# A nanobody against a Leptospira WGR domain

The binder covers a patch of β-strands and adjoining loops on a WGR domain protein from Leptospira, a surface that mixes small polar side chains with charged and nonpolar ones. Every structure here is computed, and each verdict on binding comes from assessing those models, without any measurement.

Target sequence: MKHHLTYKDDKSDKFWNIEVSGTSFTVTYGKTGTAGQTSVKDFDTEEKCLKEVQKLLSEKLKKGYMEGEERASSAPVAKKMHRRKSRR

Starting nanobody: QVQLVESGGGLVQAGGSLRLSCAASGRTFSIAYVGWFRQAQGKEREFVATINWSNGRTYYTNSVKGRFTISRDDATNTVYLQMNSLKPEDTAIYYCAALLRRGPVMTIGVDEMDYWGQGTQVTVSS

Co-folded model of the target and the binder:
Amino acid sequence: MKHHLTYKDDKSDKFWNIEVSGTSFTVTYGKTGTAGQTSVKDFDTEEKCLKEVQKLLSEKLKKGYMEGEERASSAPVAKKMHRRKSRR
Amino acid sequence: QVQLVESGGGLVQAGGSLRLSCAASGRTFSIAYVGWFRQAQGKEREFVATINWSNGRTYYTNSVKGRFTISRDDATNTVYLQMNSLKPEDTAIYYCAALLRRGPVMTIGVDEMDYWGQGTQVTVSS
């Protein structure tokens, strides 16, 4: 089970991905276009793992994250790497 | 107390391979997870791979899946990271880290680990 969430406003452009594997899940998160950070959370039962996943998804959606494409890909490379400032 | 010593780093051409070793000593029976993390110059330390000490389950960050393999040798309390198809972006100091068992729910990540090794440099030239 995989979910890909994004959050974008005038100050932020970030992603949050979660993938379930048995009694654990892996979260990958960070600025859109970067690899981000990865964290693994391990539980003693699959039921507890899935309950936490649903809780985290609900919290992210409440904060304004939007469900995106359902992919197991890394974050898009270099989407926000235009750091050039040429305005006056 | 747990001590971790990394070895096996070095310079390799892109497409090449290296095997890192992490020898654990001390209270190794308390270890729940051993993992590899890396830090490129000017970047934050990031998760690479981890292995559950008791059941051998493995987890990888997406950018290394299919190229890196974490494994363990119980007889020597040594964890390995086999790194194949190396890319310049894999260049970093690689750290071994251990998480001690602390309950039925555990989080493995850069901010959660109990013990760290000194690191070993991996440089991948193009």

Residues are numbered sequentially along each chain, without an antibody numbering scheme. Replacements are always in the binder, and each design is made from the baseline, the best design so far.

## The CDR2 and CDR3 loops

Design 1. What follows from changing asparagine 52 to glycine, arginine 57 to lysine and threonine 107 to lysine? Arg57 hydrogen-bonds to the target's Ser21, while Asn52 grazes its Asp42 and Thr107 its Ser39 to Lys41.

Prediction: The design ranks far worse, and the model cannot place it reliably. Lys107 might be repelled by the target's Lys41, but the three effects cannot be separated.

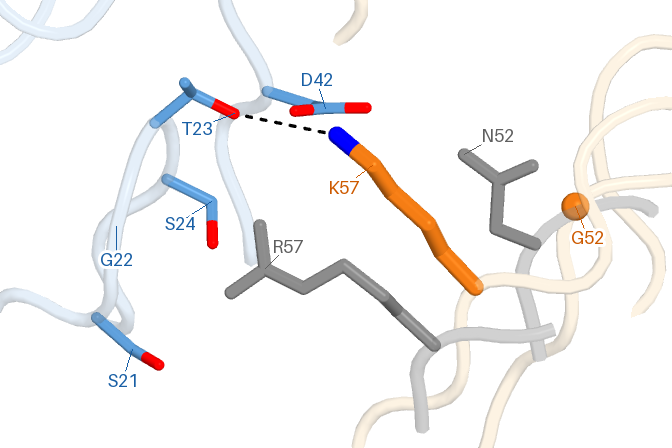
Arginine 57 to lysine and asparagine 52 to glycine near the target's Ser21 and Asp42, with old side chains gray, new ones orange and target residues blue. Here and below, any dashes link polar atoms that lie close in one sampled model; a bond that most other predictions lack is treated as absent in the text.

Design 2. Valine 105 rests against the target's Lys41 and Phe43. How does valine 105 to aspartate fare?

Prediction: It is expected to be a weaker binder. Asp105 keeps the Phe43 contact and forms a salt bridge with the target's Lys48, but leaves Lys41 and sits near the negative Asp44. Hydrogen bonds elsewhere rearrange too. Repulsion and lost packing probably outweigh the new bridge.

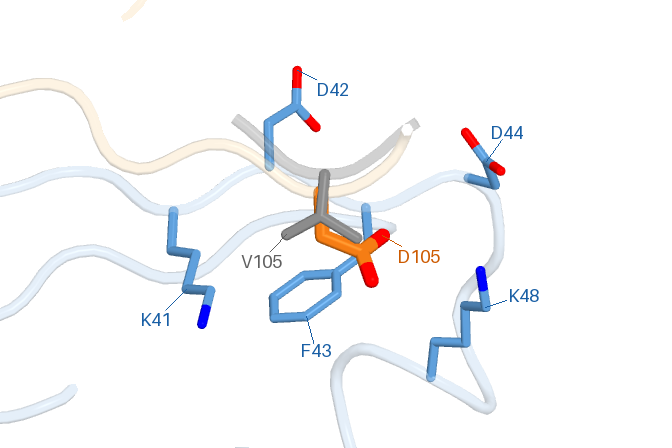
Valine 105 to aspartate among the target's Lys41, Phe43, Asp44 and Lys48.

Design 3. What about valine 105 to isoleucine, threonine 107 to leucine and isoleucine 108 to leucine? The first two flank the target's Lys41, and Ile108 meets its Val40 through both backbone and side chain.

Prediction: Predicted binding is much weaker, with no dependable pose. Thr107 and Ile108 are β-branched, a shape that suits extended strands, so the leucines may unsettle the backbone pairing.

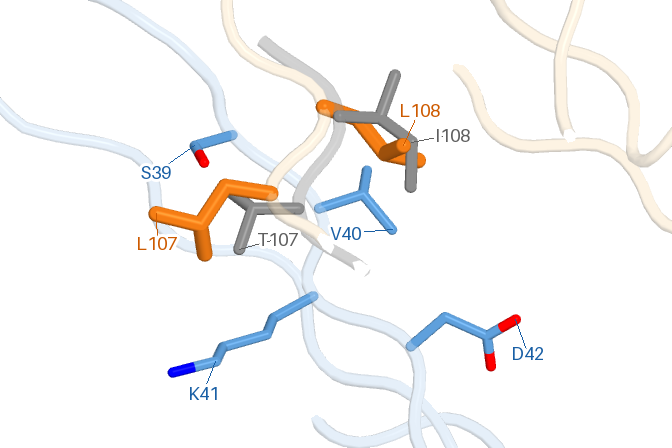
Isoleucine 108 to leucine and threonine 107 to leucine, laid onto the baseline's pose beside the target's Ser39 to Asp42.

## The sheet face from Ser21 to Asp42

Design 4. Tyr33, in CDR1, lies against the target's Asp42 and hydrogen-bonds to it. What does tyrosine 33 to valine do?

Prediction: This replacement is predicted to weaken binding greatly, and the complex becomes uncertain. Valine has neither the reach nor the hydroxyl that probably suits tyrosine to this carboxylate.

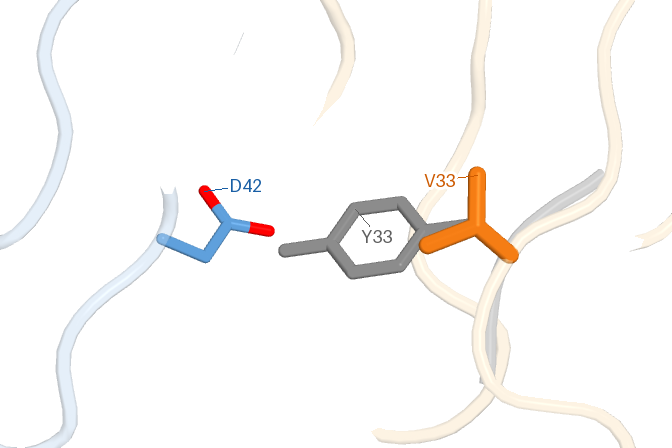
Tyrosine 33 to valine beside the target's Asp42.

Design 5. Arg57 hydrogen-bonds to the backbone and side chain of the target's Ser21. What is the effect of arginine 57 to tyrosine?

Prediction: The design ranks about the same, and the baseline stays. Tyr57 makes no lasting contact, which suggests that the Ser21 bonds are dispensable in this setting.

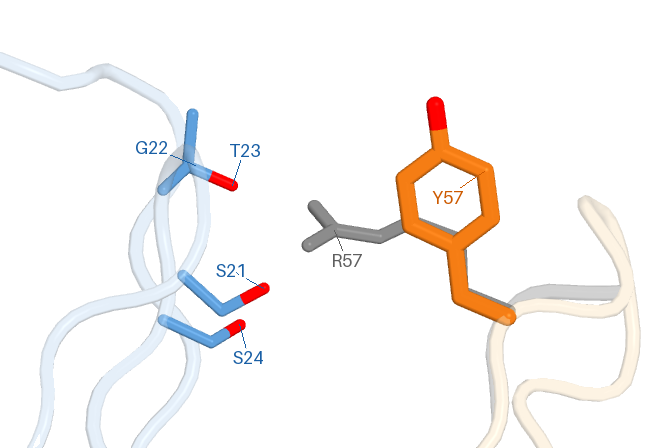
Arginine 57 to tyrosine near the target's Ser21 to Ser24.

Design 6. Tyr59, in CDR2, hydrogen-bonds to the target's Ser24 and lies across Ser24 and Val40. How does tyrosine 59 to leucine compare?

Prediction: It is predicted to bind far more weakly, and no trustworthy pose emerges. Leucine is nonpolar enough for Val40, but probably cannot stand in for a flat ring with a polar tip.

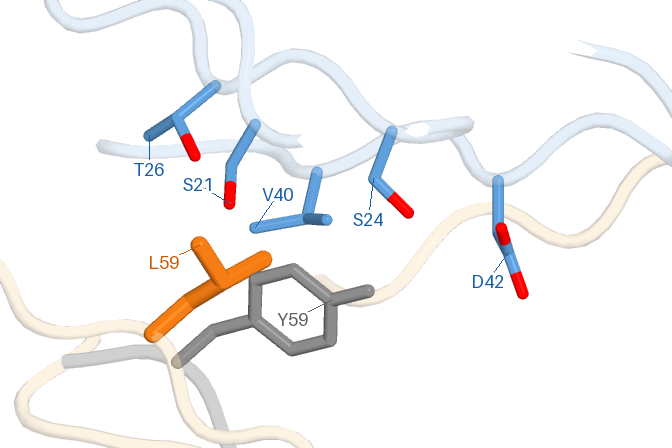
Tyrosine 59 to leucine near the target's Ser24, Thr26 and Val40.

Design 7. What comes of arginine 57 to leucine, tyrosine 59 to aspartate and valine 110 to threonine? The old residues touch the target's Ser21, its Ser24 and Val40, and its Gln37, respectively.

Prediction: The design ranks much worse and cannot be docked with confidence. Given design 6, losing Tyr59 could be enough, though the other replacements may contribute.

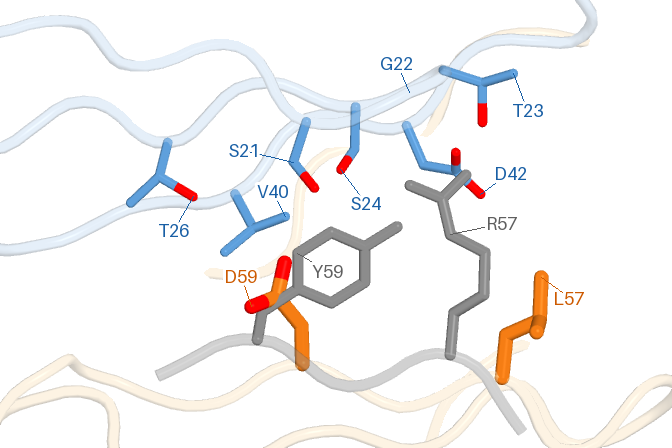
Tyrosine 59 to aspartate and arginine 57 to leucine near the target's Ser21, Ser24, Val40 and Asp42.

## The strand beside CDR3 and its neighbours

Design 8. How do arginine 57 to lysine, valine 105 to tyrosine and glycine 109 to serine fare together? Arg57 bonds to the target's Ser21, Val105 meets Lys41 and Phe43, and Gly109 only brushes Thr38.

Prediction: This is expected to be a stronger binder, and all three replacements enter the baseline. Lys57 and Tyr105 keep their predecessors' contacts, while Ser109 gains one with the target's Ser39. The binder's Thr107 settles against Lys41 as its Pro104 eases off Asp44. Fuller coverage of the strand may explain the gain, but no replacement is isolated.

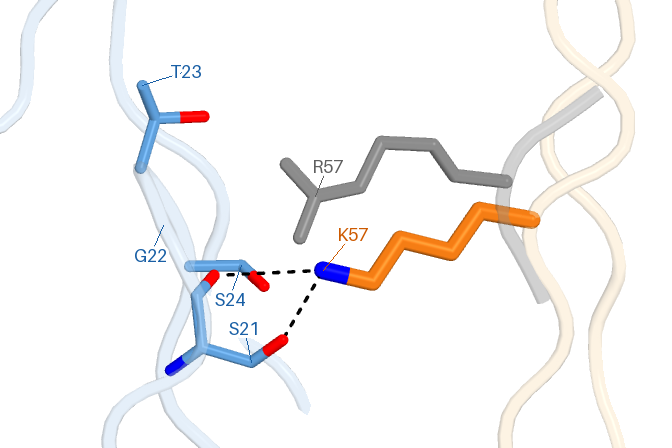
Arginine 57 to lysine beside the target's Ser21 to Ser24.

Design 9. Pro104 now only skims the target's Asp42, Phe43 and Asp44. What does proline 104 to lysine bring?

Prediction: Predicted binding is essentially unchanged, so proline stays. Lys104 merely grazes Asp44 and forms no salt bridge, so its charge apparently goes unused.

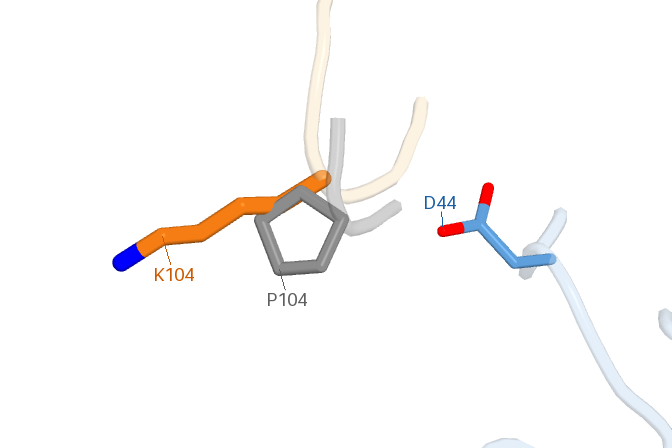
Proline 104 to lysine near the target's Asp44.

Design 10. Tyr59 still spans the target's Ser24 and Val40. What happens with tyrosine 59 to asparagine?

Prediction: The design ranks far worse. Asn59 touches Val40 but hydrogen-bonds to the target's Thr26 in place of Ser24, and the binder's Lys57 shifts a bond from Ser21 to Ser24. A small amide seems unable to cover the surface as the ring does.

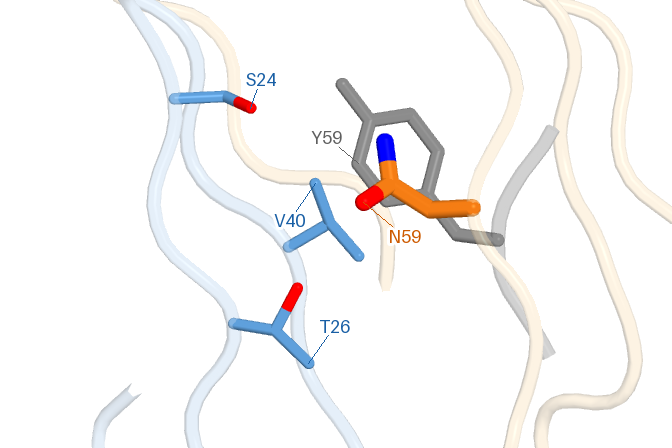
Tyrosine 59 to asparagine among the target's Ser24, Thr26 and Val40.

Design 11. What about tyrosine 33 to phenylalanine, tyrosine 59 to arginine and tyrosine 105 to leucine? These rings meet the target's Asp42, its Ser24 and Val40, and its Lys41 and Phe43, respectively.

Prediction: It is expected to be a much weaker binder, with no reliable placement. Phe33 lacks the hydroxyl for Asp42 and Arg59 lacks the ring, so either is a plausible cause.

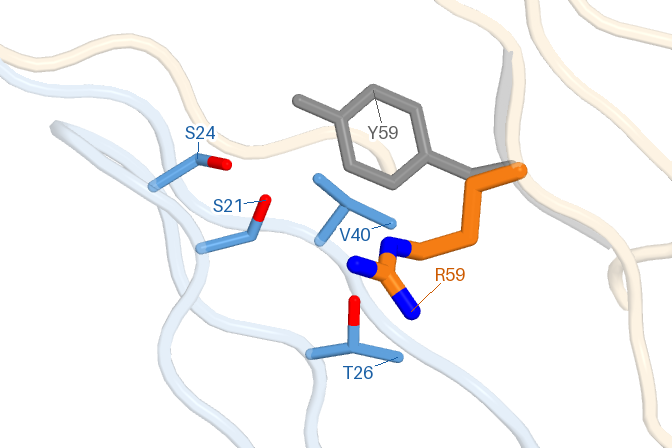
Tyrosine 59 to arginine, laid onto the baseline's pose near the target's Ser24, Thr26 and Val40.

Design 12. Met106 pairs backbone to backbone with the target's Asp42. How does methionine 106 to tyrosine compare?

Prediction: The replacement is predicted to weaken binding. The backbone bond survives, so the contacts do not explain the loss.

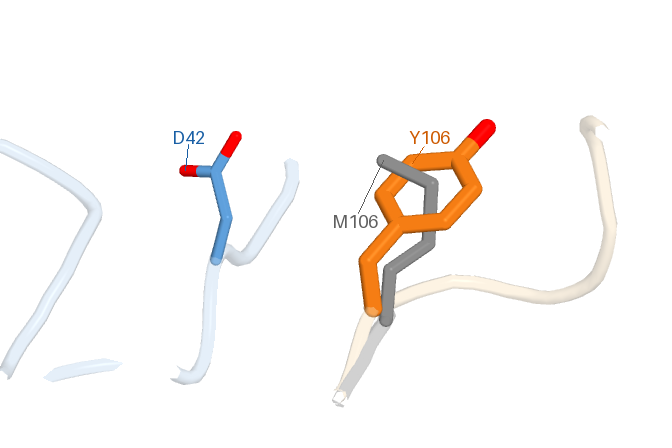
Methionine 106 to tyrosine beside the target's Asp42.

## The loop at Phe43 and Asp44

Design 13. Tyr105 leans on the target's Lys41 and Phe43. What follows from tyrosine 105 to proline?

Prediction: The design is predicted to bind more tightly and becomes the baseline. Pro105 keeps both contacts, and the binder's Pro104 closes onto Phe43 and Asp44, though its Thr107 loosens from Lys41. Proline restricts the backbone and may hold CDR3 in a shape that fits this loop.

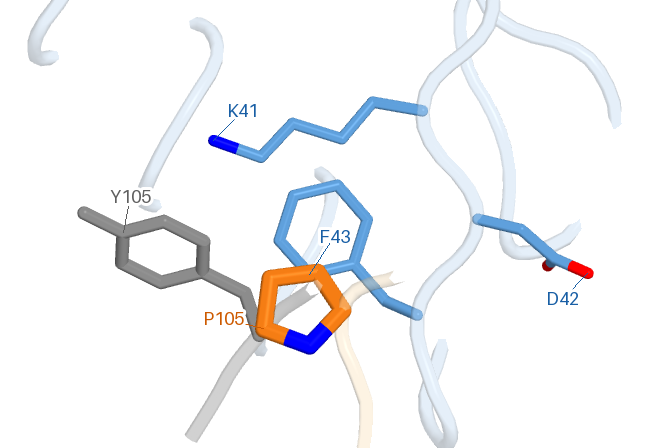
Tyrosine 105 to proline against the target's Lys41, Asp42 and Phe43.

Design 14. What results from threonine 28 to isoleucine, glycine 56 to arginine and proline 104 to lysine? Of the old residues, only Pro104 steadily touches the target, at Phe43 and Asp44.

Prediction: It ranks better, and all three replacements carry forward. Ile28 and Arg56 make no steady contact, while Lys104 lies along Asp42, Phe43 and Asp44 and forms a salt bridge with Asp42. Pro105, absent in design 9, may now aim the lysine, although the other two replacements could share the credit.

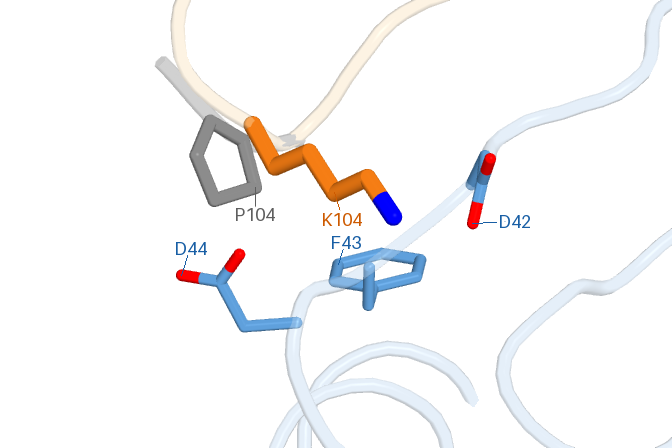
Proline 104 to lysine beside the target's Asp42, Phe43 and Asp44.

## The contacts at Asp42 and Ser21

Design 15. Tyr33 remains hydrogen-bonded to the target's Asp42. What does tyrosine 33 to lysine do?

Prediction: Predicted binding is far weaker, and the pose is in doubt. An opposite charge is apparently no substitute for tyrosine's shape and hydroxyl.

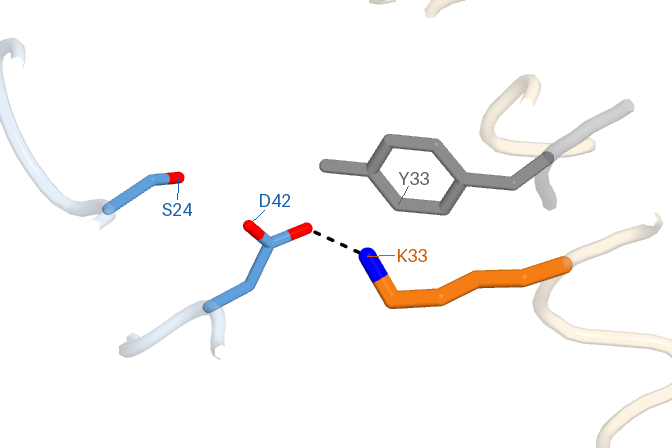
Tyrosine 33 to lysine near the target's Ser24 and Asp42.

Design 16. How do tyrosine 33 to histidine, isoleucine 108 to valine and serine 109 to threonine fare? The old residues contact the target's Asp42, Val40 and Ser39, respectively.

Prediction: The design ranks much worse. His33 and Val108 keep the same partners, and the binder's Asn52 gains a bond to Asp42. However, Thr109 draws back from Ser39, and Lys104 loses its salt bridge and its hold on Phe43. Small shape changes may together displace CDR3.

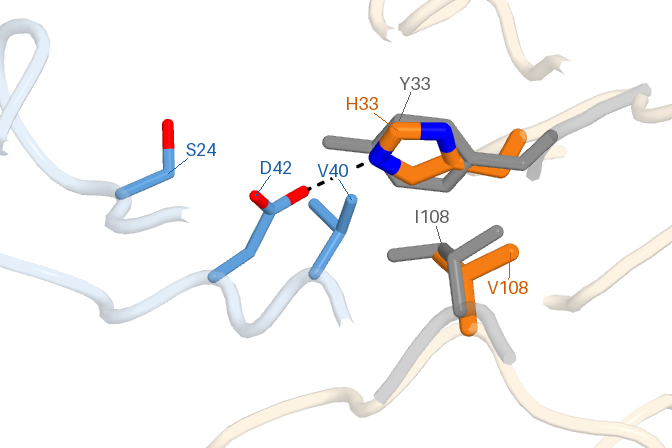
Isoleucine 108 to valine and tyrosine 33 to histidine near the target's Ser24, Val40 and Asp42.

Design 17. Lys57 rests on the target's Ser21 and hydrogen-bonds to it. What is the effect of lysine 57 to asparagine?

Prediction: It is predicted to bind more weakly. Asn57 makes no lasting contact, probably because it is too short. Tyr57 lost these bonds without penalty in design 5, so their value may depend on the baseline or on what takes their place.

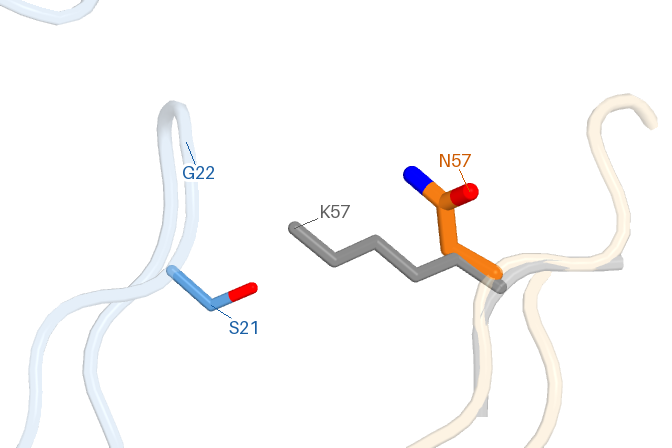
Lysine 57 to asparagine near the target's Ser21 and Gly22.

Design 18. What about lysine 57 to arginine, methionine 106 to tyrosine and threonine 107 to glycine? Lys57 bonds to the target's Ser21, Met106 pairs with Asp42, and Thr107 lightly touches Ser39 to Lys41.

Prediction: This is expected to be a far weaker binder. The hydrogen bonds at 57 and 106 persist, but the binder's Lys65 loses a salt bridge with the target's Glu19, and its Lys104 fits less closely against Asp42. Tyr106 is unfavorable alone in design 12, and glycine may further loosen the strand.

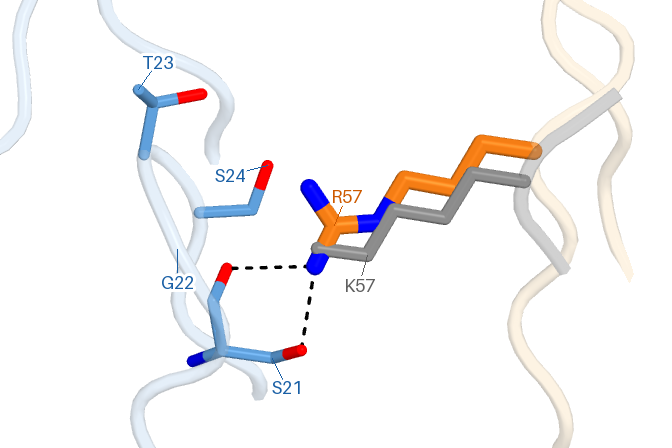
Lysine 57 to arginine beside the target's Ser21 to Ser24.

## The whole interface

The best is design 14, which ranks far better than the start and has a confidently modelled interface. It carries Ile28, Arg56, Lys57, Lys104, Pro105 and Ser109.

Final nanobody: QVQLVESGGGLVQAGGSLRLSCAASGRIFSIAYVGWFRQAQGKEREFVATINWSNRKTYYTNSVKGRFTISRDDATNTVYLQMNSLKPEDTAIYYCAALLRRGKPMTISVDEMDYWGQGTQVTVSS

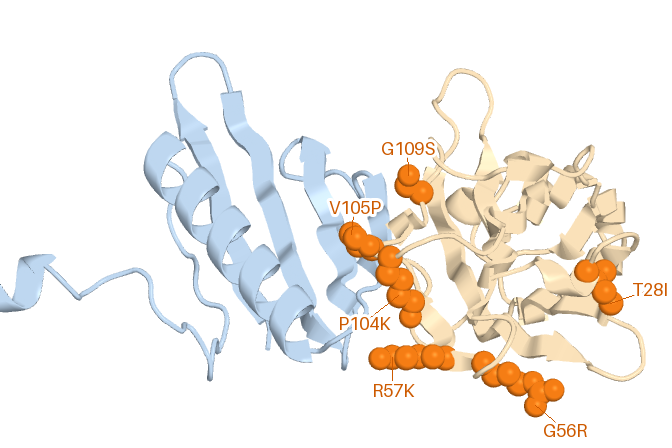
The final complex, with the target pale blue, the binder pale orange and side chains that differ from the start as orange spheres.

The predictions favor a binder whose CDR3 pairs with the target's strand, Met106 to Asp42 and Ile108 to Val40, with Ser109 against Ser39. At the nearby loop they favor proline at 105, on Lys41 and Phe43, together with a lysine at 104 that reaches Asp42. Across the sheet they call for tyrosines at 33 and 59, whose rings and hydroxyls meet the target's Asp42 and Ser24; every design lacking either ranks far worse. Position 57 is more tolerant, with a long basic side chain able to reach Ser21. The framework adds Arg45 at the target's Gln37, Phe47 and Thr61 at Thr38, and Lys65 at Glu19.

The predictions weigh against replacing either tyrosine, and against aspartate at 105, tyrosine at 106 and asparagine at 57. They also suggest caution at 107 and 108, although those positions change only in combination with others.